The surface of the target covered by the binder is made of strand and loop segments that mix aromatic, aliphatic and charged side chains with several glycines. The target is a DUF4177 domain-containing protein from Chloroflexota, possibly a single domain of it, and the binder is an antibody Fv. All structures and binding effects described here are computed, not measured.

Target sequence: MTKWEYMYAKAYKEKIEEINGKDVGVFKPQGFLGGIMEGQPEVSEFLEKSGQDGWEVVGICPASEGASYWRLILKRPIS

Starting design: VH: EVQLVESGGGLVQPGGSLRLSCAASEFTISNYHISWVRQAPGKGLEWVSVILITGVLRYADSVKGRFTISRDNSKNTLYLQMNSLRAEDTGVYYCARYDRTFLLYWGQGTLVTVSS VL: DIQMTQSPSSLSASVGDRVTITCQASQDIGDELNWYQQKPGKAPKLLIFDADSLNTGVPSRFSASGSGTDFTFTISSLQPEDIATYYCHQAVGTPATFGQGTRLEIK

Folding the sequences together gives this model.
Amino acid sequence: MTKWEYMYAKAYKEKIEEINGKDVGVFKPQGFLGGIMEGQPEVSEFLEKSGQDGWEVVGICPASEGASYWRLILKRPIS
Amino acid sequence: EVQLVESGGGLVQPGGSLRLSCAASEFTISNYHISWVRQAPGKGLEWVSVILITGVLRYADSVKGRFTISRDNSKNTLYLQMNSLRAEDTGVYYCARYDRTFLLYWGQGTLVTVSS
Amino acid sequence: DIQMTQSPSSLSASVGDRVTITCQASQDIGDELNWYQQKPGKAPKLLIFDADSLNTGVPSRFSASGSGTDFTFTISSLQPEDIATYYCHQAVGTPATFGQGTRLEIK
């Protein structure tokens, strides 16, 4: 019986901002509004690397913040 | 449904003081960066002050030392205390809410006139 | 300070024309540039954020592009209700700054 694990990502435009509720990138405490996140991967890069690790996208949906925010659900077998 | 409503503008002599208010509805002001932006008659937009989510305060050089931004979370209201007013402070004052790095919601503005 | 220079300062065009406004930042701001519309006697309204993303409810005739220091705002087919002043804006550096504005009129 195949068992699955899941990964939940949130994107803004073409960049991944969160994976499993956790911010992606390195926070740099600078700028007008008190800091920025650097090193967030492009969605295409994220999908390529995740696919190499056995992940498959099983769903996408809009996020509540608007049309530029969206979520991805991925799964892979664990047994 | 998000609303920002400015008040407290009026006519004041140079050297005088005013306190502007910005009442917020349908969101909690302490969860956002909130800014004052002003516009002199016939002129462009100028950033005045911002209060960050963290409570950090920032001021334009032209108002530093004379203006104080604050908020009262129990009243969900932002304030701008303006002291030592000058003629060049004349304009419409907007409060506006940042979402990320852009000002998504703006109030209607309140007019401040500094004139002898 | 990051200076934001808009061109042109004012513009007259006919209904149906393609209108282009540019904004140049004095320093690289990535894609963190916003465009606002202000109609006479009204508060500014966000049209475009992060260089090229349309705000909810903004007509598709509005578009923008650019990155780094050079940004372009376009109205593909000018409508009478587009009479306004348009501002670019950045909030990356301190202070946050706006362009000087572009006043758009209908011939």

Residues are numbered sequentially along each chain, not by an antibody scheme. Each round is built on and compared with the working design, the best found up to that point.

## Round 1

Predicted affinity for VH Y98I/VL A96Y shows a decline from the working design. The pair removes an aromatic ring from CDR-H3 and adds one to CDR-L3. Neither the starting design nor the variant is placed reliably on the target, so contacts cannot explain the difference.

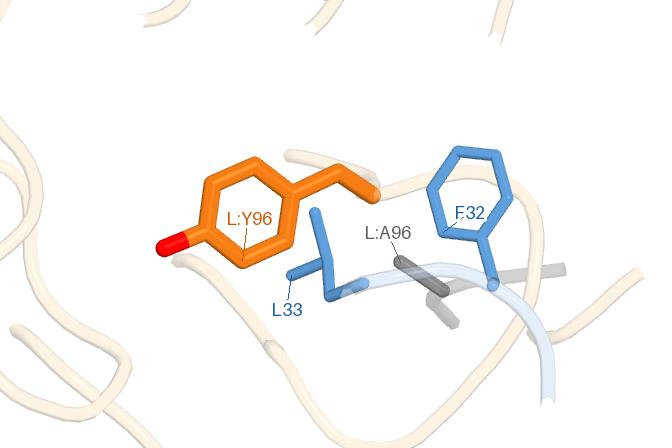
VL A96Y near target F32 and L33, with the old side chain in gray, the new one in orange and target residues in blue. Dashes in these pictures mark polar contacts in a single prediction; some don't hold up in repeat predictions, and the text doesn't count them.

## Round 2

The bottom line on VH V50G/VL S53R is poorer predicted binding. Glycine strips a small hydrophobic side chain from CDR-H2, while arginine brings a long, positively charged one to CDR-L2. The docking remains too uncertain to say which matters.

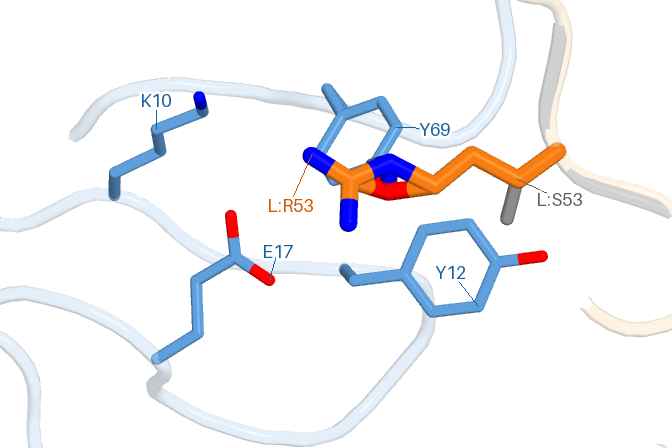
VL S53R with target K10, Y12, E17 and Y69, the old binder superposed on the new pose.

## Round 3

VH R58I/R100M/VL F49Y weakens predicted binding. Arginines in CDR-H2 and CDR-H3 become hydrophobic, and a VL framework phenylalanine gains a hydroxyl. The less charged Fv still has no well-defined position on the target.

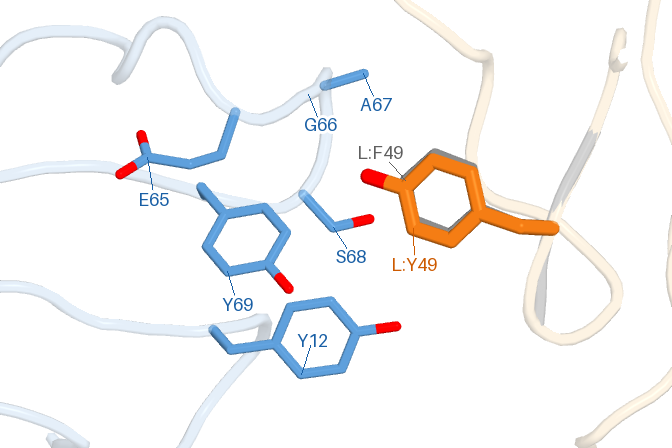
VL F49Y with target Y12 and E65 to Y69, the old binder superposed on the new pose.

## Round 4

The model suggests that VH V50I/VL F49I/A96S leaves affinity about where it was. Isoleucine enlarges VH 50 and replaces the ring at VL 49, and serine makes VL 96 more polar. Without a dependable pose, the tie says little about what these positions tolerate.

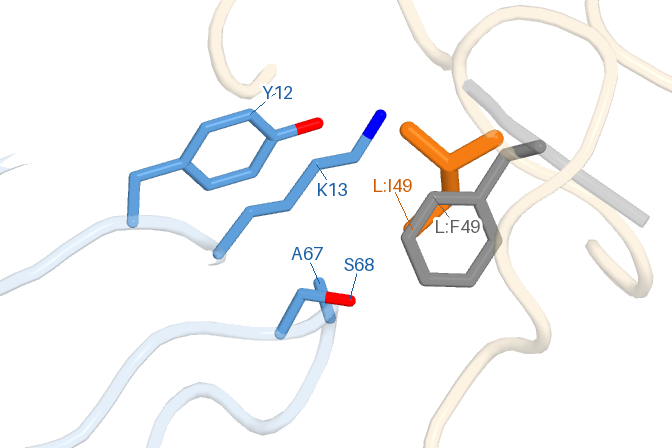
VL F49I beside target Y12, K13, A67 and S68.

## Round 5

On this prediction, VH L52Y/VL S53T/A96N would make binding weaker. Tyrosine in CDR-H2 and asparagine in CDR-L3 add bulk and hydrogen-bonding groups, and threonine adds a methyl in CDR-L2. No partners can be assigned to them with confidence.

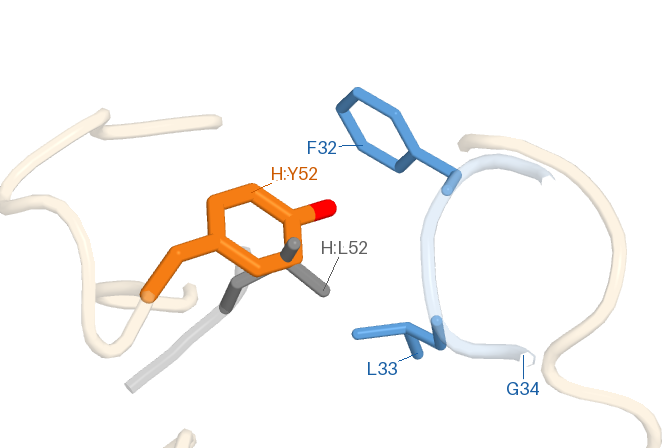
VH L52Y beside target F32, L33 and G34.

## Round 6

With VH L52F/R58Y/R100F, computed affinity falls below that of the working design. Aromatic rings replace a leucine and two arginines in CDR-H2 and CDR-H3. Such rings often anchor antibody interfaces, but these yield no reliable complex.

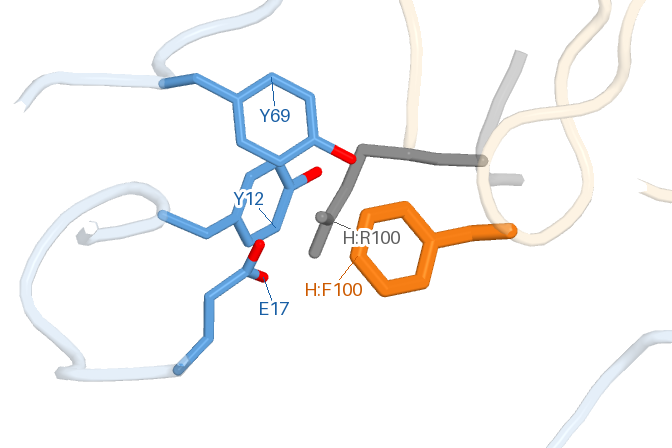
VH R100F beside target Y12, E17 and Y69.

## Round 7

For VH L52F/R58F/R100W, the upshot is poorer modelled binding. The same positions turn aromatic, now without the hydroxyl at VH 58 and with a larger ring system at VH 100. The pose is again unresolved, so the cause is unknown.

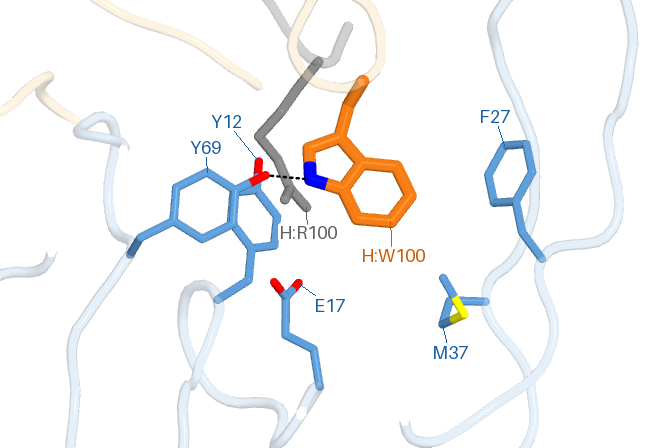
VH R100W among target Y12, E17, F27, M37 and Y69.

## Round 8

VH F102L/VL D52S/P95L is predicted to weaken binding. It removes a ring from CDR-H3, a negative charge from CDR-L2 and a backbone constraint from CDR-L3. There are no trustworthy contacts to compare, and the starting sequence remains the working design.

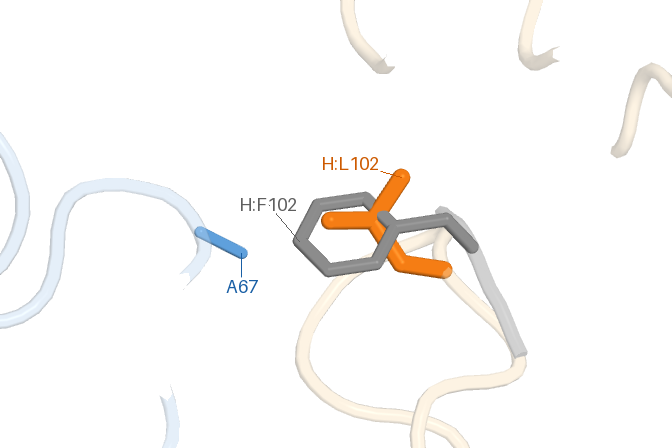
VH F102L with target A67, the old binder superposed on the new pose.

## Round 9

The calculation suggests that VH R58M/VL V92N leaves affinity essentially unchanged. Methionine keeps a long side chain in CDR-H2 without the charge, and asparagine makes CDR-L3 more polar. The binding mode stays uncertain, and neither substitution is kept.

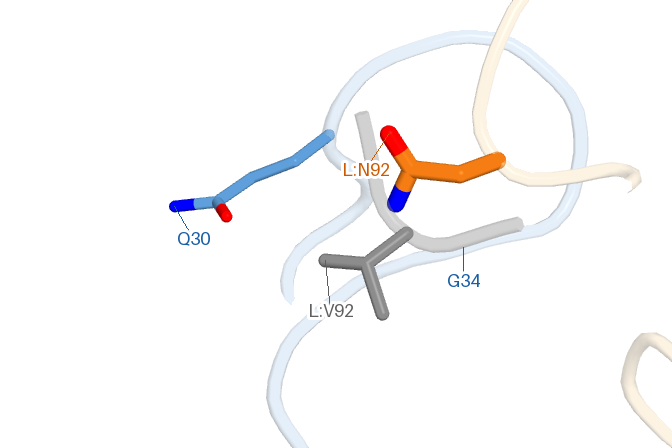
VL V92N beside target Q30 and G34.

## Round 10

On this prediction, VH R100H/Y105F would make binding much stronger, and both CDR-H3 substitutions enter the working design. The Fv now adopts a credible pose. VH H100 rests against target Y12 and hydrogen-bonds to target E17, while VH F105 lies against target E65.

Histidine plausibly suits this spot because its compact ring can both meet an aromatic neighbor and donate a hydrogen bond to a carboxylate. The methionine, phenylalanine and tryptophan tried earlier differ in size or polarity, though each came with other changes. The gain cannot be divided between VH H100 and the loss of the hydroxyl at VH 105.

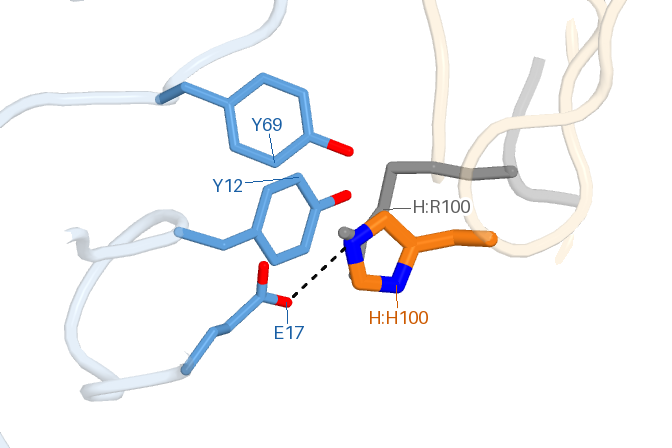
VH R100H beside target Y12, E17 and Y69.

## Round 11

Predicted affinity for VH L52Y/VL T94Y/P95S shows an improvement over the working design, and all three are carried forward. VH L52 touched target L33 alone, whereas tyrosine contacts both F32 and L33 and hydrogen-bonds to the F32 backbone. In CDR-L3, VL Y94 only grazes target F32, against which threonine had packed, and VL S95 is as peripheral as the proline was.

The neighboring contacts also shift. VH T101 and VL V92 gain packing on target L33 and G34, respectively, and VL A91 forms a main-chain hydrogen bond with target L33. VH R58 and VL V92 lose their hydrogen bonds to the target F32 backbone.

A ring tipped with a hydroxyl seems well matched to hydrophobic side chains on an accessible backbone. However, VH L52Y also appeared in the weaker variant of round 5, so any benefit may depend on its context.

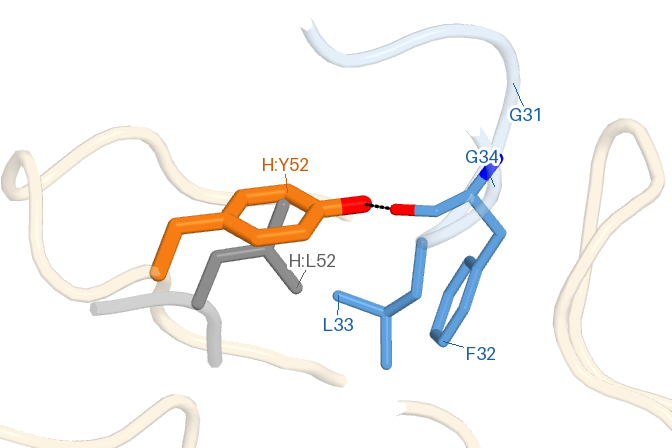
VH L52Y beside target G31, F32, L33 and G34.

## Round 12

The outcome for VH F105P/VL A96K is far poorer predicted binding. VH F105 had lain against target E65 and VL A96 against target F32, but the variant no longer docks convincingly. Proline may distort CDR-H3, and lysine may force a long, charged side chain into a hydrophobic contact. Either could account for the loss.

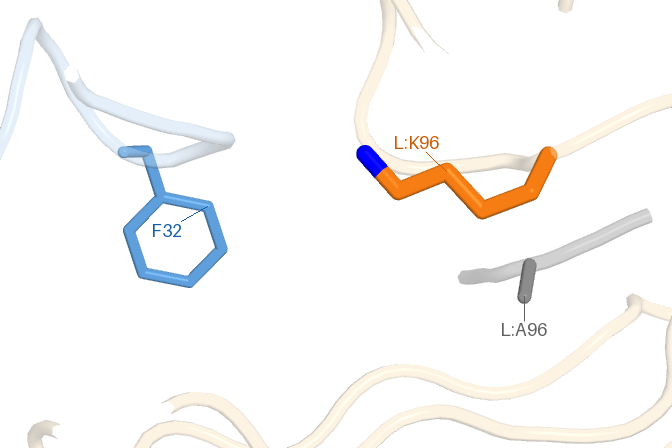
VL A96K beside target F32.

## Round 13

VH N31S/H33N/I53K improves predicted binding and joins the working design. VH 31 makes no persistent contact as asparagine or serine, and VH N33 retains the packing on target L33 that histidine provided. In CDR-H2, VH K53 just reaches target D23, where isoleucine had no stable partner. Opposite charges may help, but no salt bridge is seen, and these small contact changes do not clearly explain the gain.

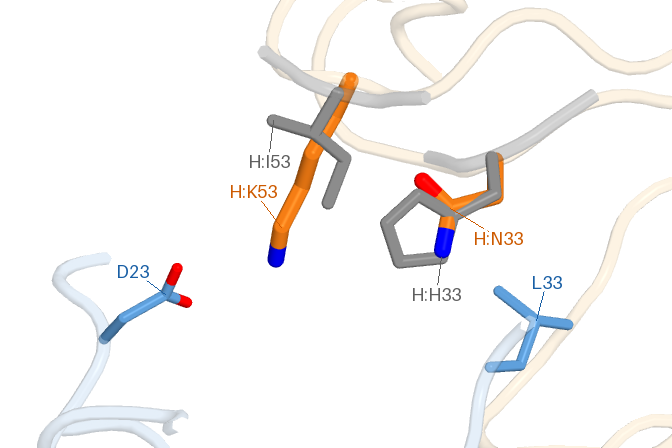
VH H33N/I53K with target D23 and L33.

## Round 14

The model suggests that VL F49Y/G93V/S95P leaves affinity lower than before. VL F49 packed against target Y12, K13, A67 and S68. Tyrosine keeps the packing on Y12 and A67 and adds hydrogen bonds to the A67 and S68 backbone and to the S68 side chain. VL V93 loses glycine's main-chain hydrogen bond to target F32, and VL P95 gives up a marginal contact with that residue.

Elsewhere, VL V92 gains backbone hydrogen bonds to target F32 and G34, and VL Y94 settles against F32. VH N33, Y98 and H100, however, lose their packing on target L33, F32 and Y69, respectively. The new hydrogen bonds may fail to repay that loss of VH packing.

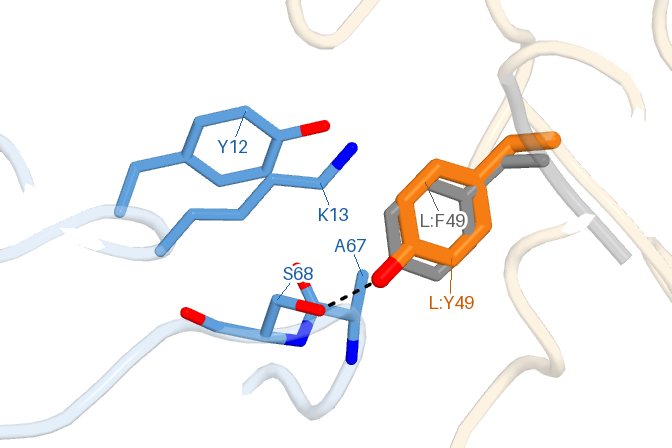
VL F49Y beside target Y12, K13, A67 and S68.

## Round 15

On this prediction, VH Y52F/D99P would make binding far weaker, and the pose becomes unreliable. Phenylalanine keeps the ring that met target F32 and L33 but lacks the hydroxyl available for bonding to the F32 backbone. Proline removes the CDR-H3 aspartate that both packed against and hydrogen-bonded to target Y69, and it may reshape the loop. The two effects cannot be separated.

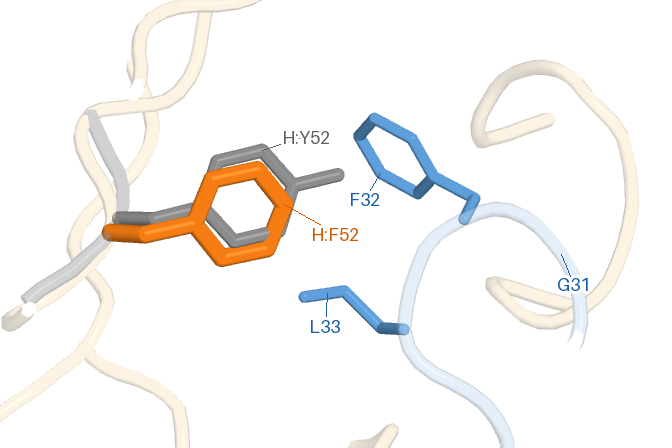
VH Y52F beside target G31, F32 and L33.

## Round 16

For VH Y52K/F105Q/VL D50F, computed affinity drops steeply from the working design, and no dependable complex remains. VH loses the rings that contacted target F32 and L33 and target E65. In CDR-L2, VL D50 had formed a hydrogen bond to target Y12 and a salt bridge with target K13, neither of which a phenylalanine side chain can supply. Each change is a plausible contributor.

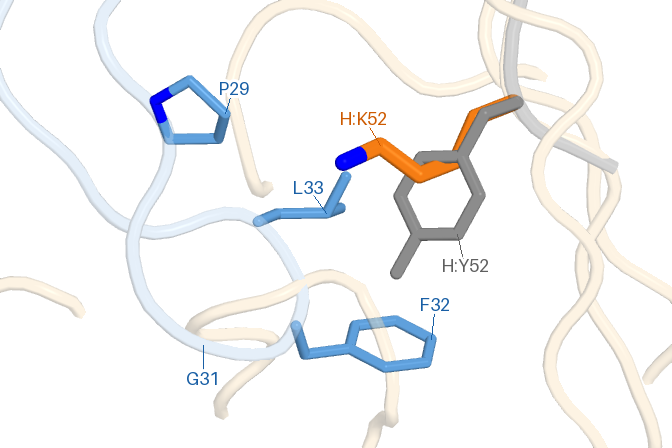
VH Y52K with target P29, G31, F32 and L33, the variant superposed on the earlier design's pose.

## Round 17

The bottom line on VH D99L/VL G93N is much poorer predicted binding, with no well-defined docking. Leucine cannot reproduce the side-chain hydrogen bond of VH D99 to target Y69, and asparagine may disturb the backbone pairing of VL G93 with target F32. Both replacements of VH D99 accompany large losses, which suggests that the aspartate matters, although neither is tested alone.

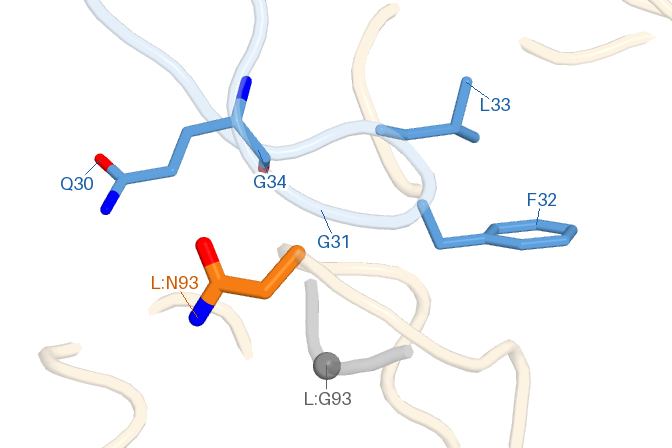
VL G93N with target Q30 to G34, the variant superposed on the earlier design's pose.

## Round 18

VH T101S/VL G93L/Y94R has no appreciable effect on predicted binding and is not adopted. Without threonine's methyl, VH S101 only brushes target L33. VL L93 loses the main-chain hydrogen bond to target F32, and VL R94 stays peripheral, skimming target G31 and F32. VH H100 also loses its packing on target Y69.

As in round 14, VL V92 picks up backbone hydrogen bonds to target F32 and G34, which may compensate. Glycine at VL 93 therefore appears replaceable in at least this combination.

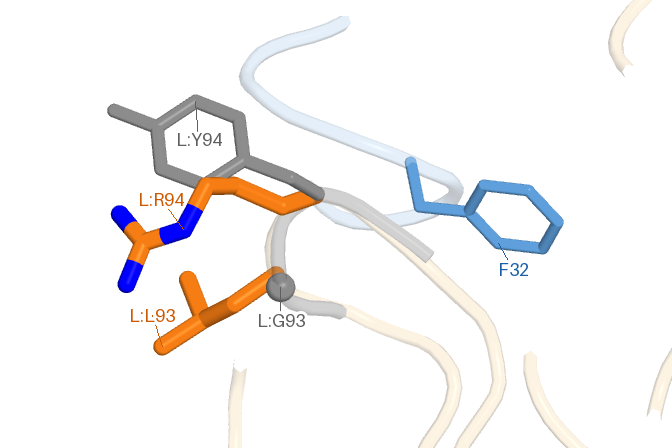
VL G93L/Y94R beside target F32.

## Final design

The best design overall is that of round 13, which carries VH N31S/H33N/L52Y/I53K/R100H/Y105F and VL T94Y/P95S. It is predicted to bind far better than the starting design, with moderate confidence in the modelled interface.

Final sequence: VH: EVQLVESGGGLVQPGGSLRLSCAASEFTISSYNISWVRQAPGKGLEWVSVIYKTGVLRYADSVKGRFTISRDNSKNTLYLQMNSLRAEDTGVYYCARYDHTFLLFWGQGTLVTVSS VL: DIQMTQSPSSLSASVGDRVTITCQASQDIGDELNWYQQKPGKAPKLLIFDADSLNTGVPSRFSASGSGTDFTFTISSLQPEDIATYYCHQAVGYSATFGQGTRLEIK

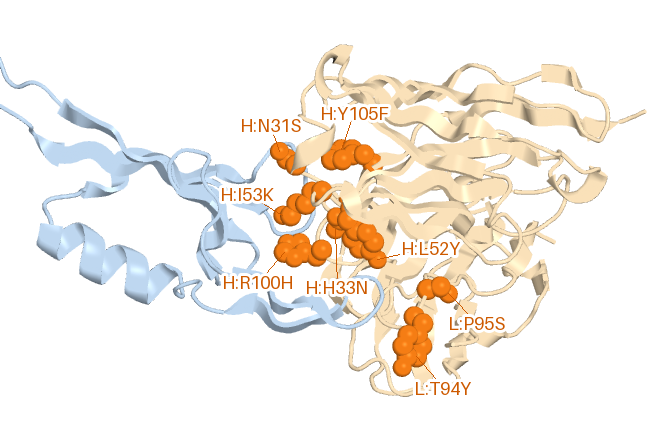
The final complex, with the target in pale blue, the binder in pale orange and side chains that differ from the start as orange spheres.

## What the target asks of a binder

The predictions favor a largely hydrophobic enclosure for target F32 and L33. VH Y52 and Y98 contact both. VH W47, V50 and R58 and VL A91 and A96 surround F32, while VH N33 and T101 meet L33. The backbone of this target segment takes hydrogen bonds from VH Y52 and from the CDR-L3 main chain, here at VL A91 and G93.

Around target Y12, K13, E17 and Y69, they favor rings mixed with matched polar groups. Histidine at VH 100 packs on both tyrosines and bonds to E17, aspartate at VH 99 engages Y69, and aspartate at VL 50 pairs with Y12 and K13. Target E65 to S68 is covered by hydrophobic VH F102, L104 and F105 and VL F49, with VL N55 and T56 bonding to the A67 backbone.

The predictions disfavor variants that put proline at VH 99 or 105, place lysine at VL 96, or remove VH Y52 or either interface aspartate. Adding aromatic bulk alone does not help in the variants tried, nor does gaining hydrogen bonds at the expense of packing. Because every substitution is made alongside others, these preferences are firmer for the combinations than for any single residue.